Nanobody substitutions against a probable nitronate monooxygenase

The target is a probable nitronate monooxygenase from the Terrabacteria group, or possibly one domain of it. The site consists mainly of helices and loops, with both nonpolar and polar side chains.

Target sequence: MKITELLGIQYPIFQGAMAHIARYPLVSAVSEAGALGIIAAGGLSGEELREQIRETKKRTDKPFAVNLMLQMDNISEQVDLLIEEKVKIVTTGAGTPKPHMKQLKQAGIKVFPVVPSVKLAKKMEQLGVDGIIAEGMEAGGHIGETTTMTLIPQVAQATELPLIAAGGIGDGRGMAAAFALGAQGGQMGTAFFASSRVSHSRKLSEGDYPSKRYRYNSDS

Starting nanobody (VHH) binder: DVQLVESGGGLVQAGGSLRLSCAASGFTVDDTLMYWGRQAPGKGREWVSGIIPGAGYKAYASSVKGRFTISRDNAKNTLYLQMNNLKPEDTALYYCARLAIDDSGRAKEYWGQGTQVTVSS

This is the structural model for those sequences.
Amino acid sequence: MKITELLGIQYPIFQGAMAHIARYPLVSAVSEAGALGIIAAGGLSGEELREQIRETKKRTDKPFAVNLMLQMDNISEQVDLLIEEKVKIVTTGAGTPKPHMKQLKQAGIKVFPVVPSVKLAKKMEQLGVDGIIAEGMEAGGHIGETTTMTLIPQVAQATELPLIAAGGIGDGRGMAAAFALGAQGGQMGTAFFASSRVSHSRKLSEGDYPSKRYRYNSDS
Amino acid sequence: DVQLVESGGGLVQAGGSLRLSCAASGFTVDDTLMYWGRQAPGKGREWVSGIIPGAGYKAYASSVKGRFTISRDNAKNTLYLQMNNLKPEDTALYYCARLAIDDSGRAKEYWGQGTQVTVSS
């Protein structure tokens, strides 16, 4: 089954779940645009995560996911919350989803773990996950680490699960390469979707003082 | 200096067409998710159409799909919304928006002042 059909999204593009940035304004806009928006739950209390989920649902009826950092002290609370709030899609990192798989599967939640190796991809498949996000270590001085473009064809040969390539994918050519190597989609960093703030070197003119130019929008 | 300036609104009869423009400065329209929203009097904001950077994948709200077309011109650094077969319920202040990382490191929505579209029956 294609990843887009499995998840009900228009484009096989996942928004990377960088802490503090992957919150409801970005997540909802990405999902409205037909990609998969993903809330970063790392570092959030249960009430903060509930707020993110509810604010996202106010802004879009399109699918979105939550990324769980599995080593968080409150992970059991976060998993219970996802079920209570009827989240449909989870990505996981920083640990194994094994302790939570029964609960998540019983709730009908699709599970996509991030893995750095073929060995972990096979282990995740045995746990009954719904797909794999393969993220290699880009050139950063680690001996023995595999880059994403090397990792993707190895994982694609090792499992029948839907495969998302993450890391080292900065544009459409990187996406096309990932597809050629056996990925069904790509996870793009948050900088792909949201520009950096630009320092202003000039004062605003008197005509550039609109009430909506720079504000939080509870309806967006 | 970052700005979004919408233009092209006005009064039009039902069934008519308008083309909205959003001229951007201080950033490149292809570097971020860009979208059009609208706000009718006394109502909340409604997402209308968006375009993803790079390949330019496009999405539309169901209420406008088939009637509106989003596009961008990277050479002019401008986002467009072609609106055809306009209906009275399309009457709203139309704004373009982008996402940017604020000083606290959080992604926020930024938009221009908007351009008024009024569709008479």

Residues are numbered sequentially along each chain, not by an antibody scheme. All structures and binding outcomes here are computed rather than measured. Each step modifies the baseline, meaning the best design so far.

Problem 1. Claim: the p.Pro53Met/p.Tyr57Ile variant, altered in CDR2, is a better binder than the starting baseline. Agree or disagree?

Solution. Disagree; it is predicted to bind far worse. In the baseline, Pro53 rests against the target's Phe192, and Tyr57 against the target's Tyr11 and Ile13. The variant cannot be placed reliably. Losing proline's rigidity or tyrosine's broad ring could be responsible, but this step does not separate them.

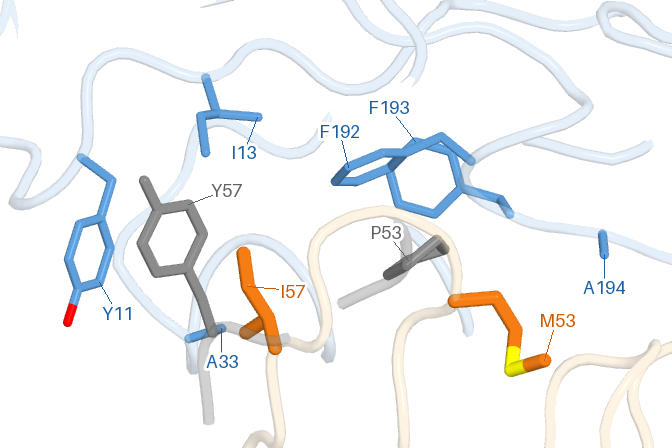
The p.Pro53Met/p.Tyr57Ile substitutions near Tyr11, Ile13 and Phe192, with old side chains gray, new ones orange and these target residues blue. Dashes in these pictures mark polar contacts in a single prediction; some don't hold up in repeat predictions, and the text doesn't count them.

Problem 2. True or false: p.Leu99Ile, in CDR3, would boost affinity for the target.

Solution. True, predicted affinity rises sharply. Leu99 contacts the target's Leu26 and Ala194 and hydrogen-bonds through its backbone to target Ser195. In a shifted pose, Ile99 keeps that packing and the backbone-to-backbone bond, gives up other hydrogen bonding to Ser195, and also reaches target Ala29. Branching closer to the backbone probably fits this nonpolar patch better. This variant becomes the baseline.

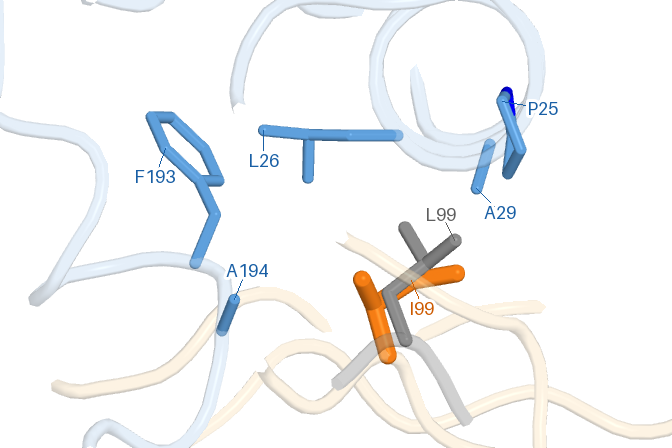
The p.Leu99Ile substitution beside target Leu26, Ala29 and Ala194.

Problem 3. Does p.Leu33Ile/p.Ala59Gly, in CDR1 and CDR2, hurt binding?

Solution. Yes, it hurts predicted binding badly. Ile33 retains leucine's contacts with target Ala29 and Val30 and its backbone bond to target Phe193, but no longer packs against Phe193. Gly59 trades packing against target Ala33 for a backbone hydrogen bond. As the pose shifts, binder Ile52 gains contact with Phe193, but Pro53 leaves target Phe192 and Ile99 loses its bond to target Ser195. Either substitution may unsettle the wider fit.

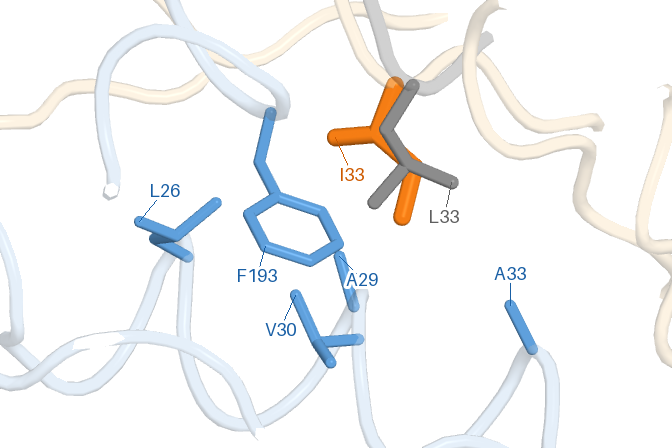
The p.Leu33Ile substitution beside target Ala29, Val30 and Phe193.

Problem 4. Claim: the p.Asp31Glu/p.Arg106Glu variant, altered in CDR1 and CDR3, is a better binder than the baseline. Agree or disagree?

Solution. Agree, it is predicted to bind better. Before and after, position 31 only grazes target Ala191 and Phe192, and position 106 only grazes target His20. The pose shifts and the binder becomes more negative, but these contacts do not explain the gain. Both substitutions join Ile99 in the baseline.

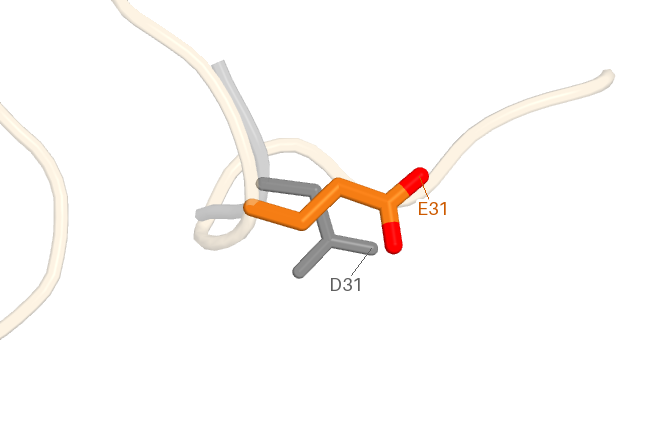
The p.Asp31Glu substitution, with no target residue close enough to draw.

Problem 5. True or false: p.Lys108Phe, in CDR3, would raise affinity.

Solution. False; computed affinity falls steeply. Lys108 only brushes target Pro25, yet the phenylalanine variant has no dependable modelled pose. A rigid ring may suit this loop less well than a flexible, charged chain.

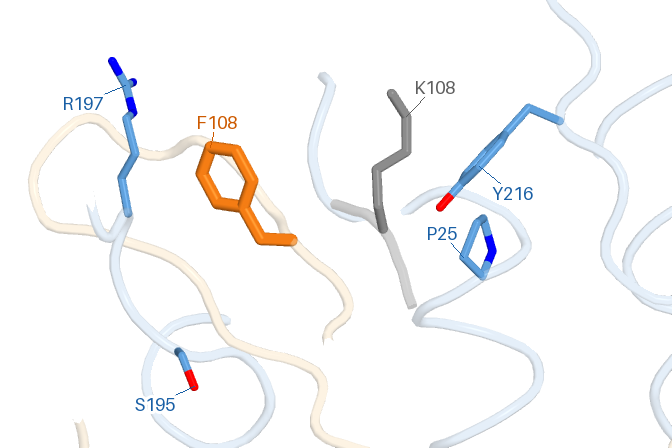
The p.Lys108Phe variant laid onto the baseline pose, near target Pro25, Arg197 and Tyr216.

Problem 6. Does p.Lys108Phe/p.Glu109His, in CDR3, weaken binding?

Solution. Yes, predicted binding is much weaker. While Lys108 skims target Pro25, Glu109 lies against target Tyr209 and Tyr214 and hydrogen-bonds to Tyr209 through its backbone. The variant's placement is uncertain. Because Phe108 alone is already damaging, the effect of His109 cannot be read here.

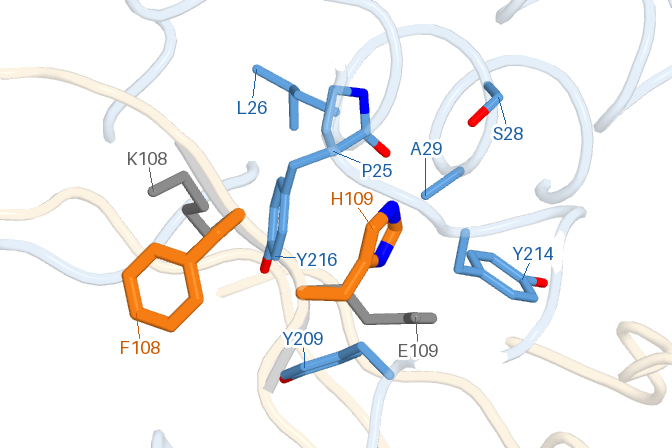
The p.Lys108Phe/p.Glu109His variant laid onto the baseline pose, near target Pro25, Tyr209 and Tyr214.

Problem 7. Claim: the p.Ile99Leu/p.Gly105Asp variant, altered in CDR3, outperforms the baseline. Agree or disagree?

Solution. Disagree; it is expected to bind far worse. The pose shifts, and Leu99 meets target Ala29, Val30 and Phe193, losing isoleucine's contacts with Leu26, Ala194 and Ser195. Gly105 grazes target His20 and Ile21, whereas Asp105 has no consistent partner. Binder Ala107 also loses target Ile21. The result agrees with the preference for isoleucine in step 2, although aspartate may contribute.

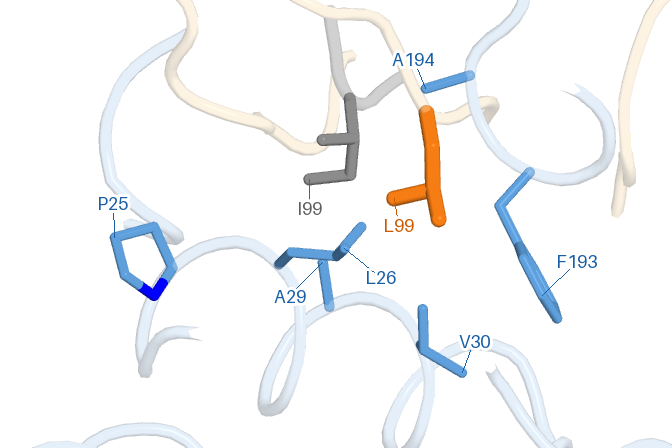
The p.Ile99Leu substitution among target Leu26, Ala29, Val30 and Phe193.

Problem 8. True or false: p.Lys108Trp would boost affinity.

Solution. False; predicted affinity drops greatly. Replacing the lysine beside target Pro25 again leaves no trustworthy pose. Both aromatics fare poorly, suggesting that ring bulk or the lost positive charge matters more than lysine's faint contact.

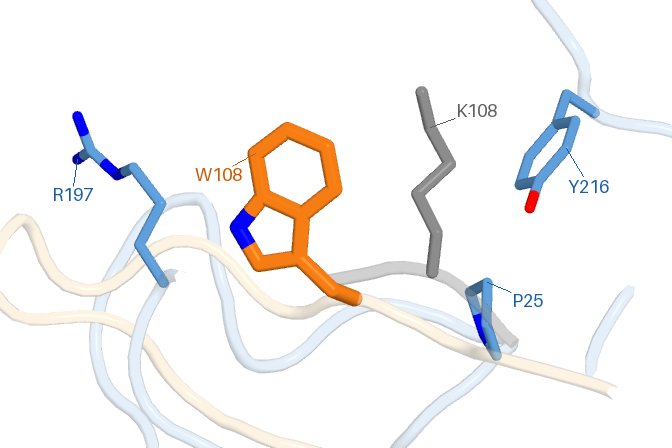
The p.Lys108Trp variant laid onto the baseline pose, near target Pro25, Arg197 and Tyr216.

Problem 9. Does p.Ala107Trp, in CDR3, hurt binding?

Solution. Yes, modelled binding suffers severely. Ala107 sits against target Ile21, and with tryptophan no convincing complex emerges. A space that suits a methyl group probably cannot take an indole ring.

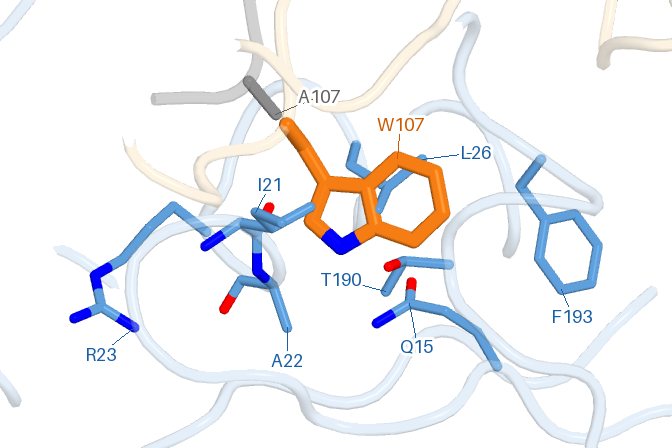
The p.Ala107Trp variant laid onto the baseline pose, near target Ile21, Leu26 and Phe193.

Problem 10. Claim: the p.Asp103Tyr variant, altered in CDR3, binds better than the baseline. Agree or disagree?

Solution. Disagree; predicted binding is about equal. Asp103 has no lasting target contact, while Tyr103 leans on target Arg197 in a shifted pose. Aromatic rings can pair well with arginine, but this contact brings no clear benefit. The baseline keeps Asp103.

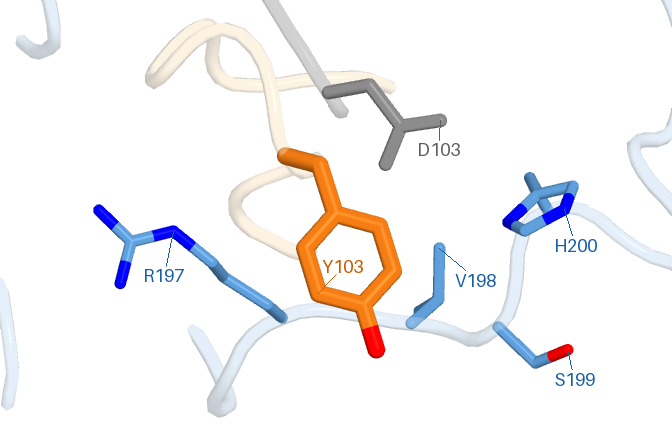
The p.Asp103Tyr substitution beside target Arg197, Val198 and His200.

Problem 11. True or false: p.Thr32Leu/p.Pro53Met, in CDR1 and CDR2, would increase affinity.

Solution. False; computed affinity goes far down. Thr32 hydrogen-bonds to the target backbone at Phe193 and Ser195. Leucine lacks the hydroxyl and, with the pose shifted, touches target Leu26 instead. Met53 loses proline's contact with target Phe192 and finds no stable replacement. Either loss could matter.

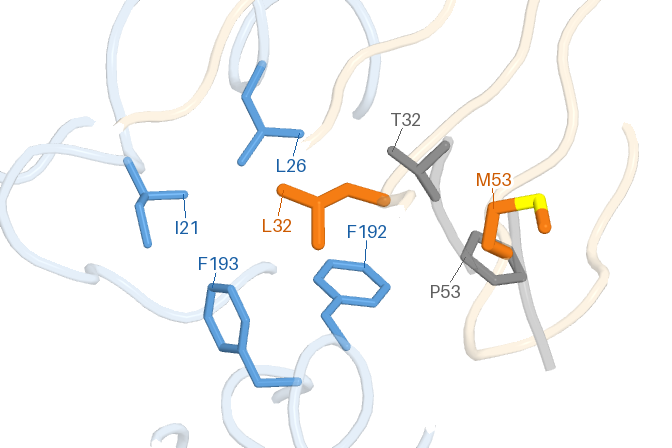
The p.Thr32Leu/p.Pro53Met substitutions near target Leu26, Phe192 and Phe193, with the baseline binder laid onto the new pose.

Problem 12. Does p.Tyr35Asp/p.Ile101His, in CDR1 and CDR3, impair binding?

Solution. Yes, the predicted loss is large. Tyr35 covers target Ala29, while Ile101 contacts target Ile21 and bonds backbone to backbone with target Ser195. The variant has no reliable pose. Charged or polar replacements plausibly suit Ala29 and Ile21 poorly, though neither is tested alone.

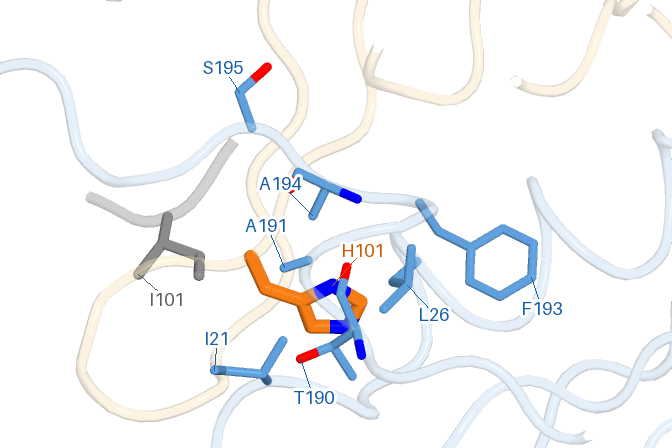
The p.Ile101His substitution laid onto the baseline pose, near target Ile21, Ala194 and Ser195.

Problem 13. Claim: the p.Glu31Met/p.Gly105Leu variant is a better binder than the baseline. Agree or disagree?

Solution. Disagree; it is predicted to bind much worse. Position 31 still skims target Ala191 and Phe192, and position 105 still skims target His20 and Ile21, so the contacts offer no explanation. Glycine may help shape CDR3, but here, as in step 7, its replacement comes with another substitution.

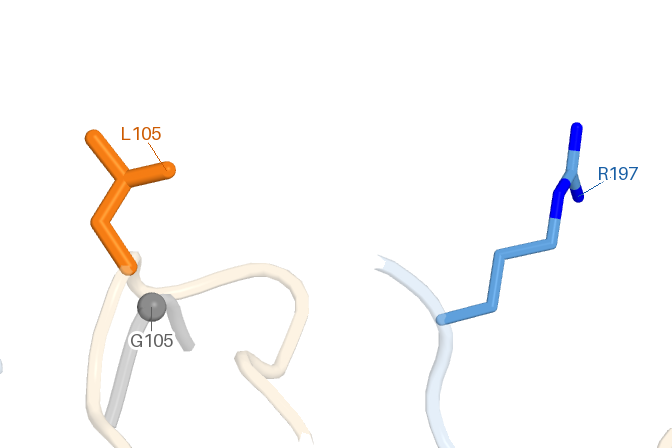
The p.Gly105Leu substitution near target Arg197.

Problem 14. True or false: p.Tyr35Lys/p.Glu109Tyr would boost affinity.

Solution. False; expected affinity falls sharply. In the baseline, Tyr35 meets target Ala29 and Glu109 meets target Tyr209 and Tyr214. The variant cannot be positioned with confidence. As in step 12, a charge beside Ala29 may be unfavorable, but Tyr109 could also be responsible.

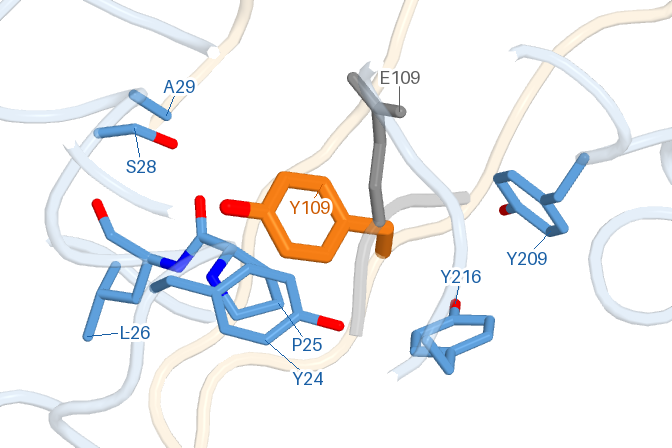
The p.Glu109Tyr substitution laid onto the baseline pose, near target Pro25, Tyr209 and Tyr216.

The best design overall is the baseline from step 4, carrying p.Asp31Glu/p.Leu99Ile/p.Arg106Glu. It is predicted to bind far better than the start, with a confidently modelled interface.

Final sequence: DVQLVESGGGLVQAGGSLRLSCAASGFTVDETLMYWGRQAPGKGREWVSGIIPGAGYKAYASSVKGRFTISRDNAKNTLYLQMNNLKPEDTALYYCARIAIDDSGEAKEYWGQGTQVTVSS

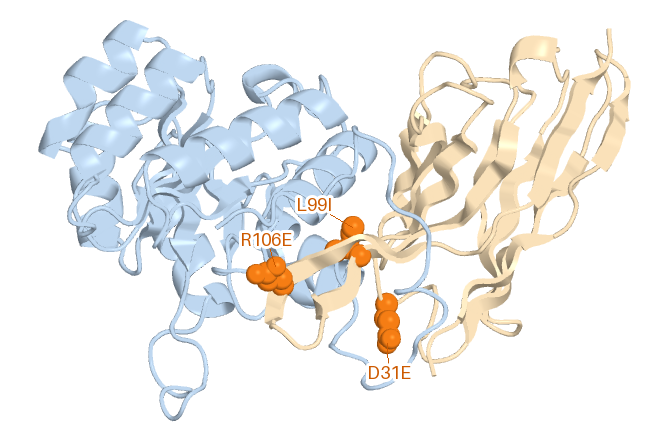
The whole final complex, with the target pale blue, the binder pale orange and the side chains of p.Asp31Glu/p.Leu99Ile/p.Arg106Glu as orange spheres.

The predictions favor a binder that fits closely against the target's nonpolar Leu26, Ala29, Val30, Ala33, Phe192 and Phe193. The clearest preference is for isoleucine over leucine at binder position 99. Binder Leu33, Tyr35, Trp47, Ile52, Pro53 and Ala59 complete this packing, while Tyr57 covers target Tyr11 and Ile13, and Ile101 and a small Ala107 meet target Ile21. Support for most of these comes from modelled contacts and paired substitutions.

The favored design also hydrogen-bonds to target Phe193 and Ser195, using the binder's Thr32 hydroxyl, Arg98 and backbone at positions 33, 99 and 101. Binder Arg45, Glu109 and Trp111 engage target Tyr209. Glutamates at binder positions 31 and 106 are favored as a pair.

Within the binder, the predictions argue against tryptophan at 107 and aromatic replacements for Lys108. Less certainly, they disfavor a charge at 35, methionine at 53 and replacing Gly105. Overall, they favor refining the existing fit over adding bulk.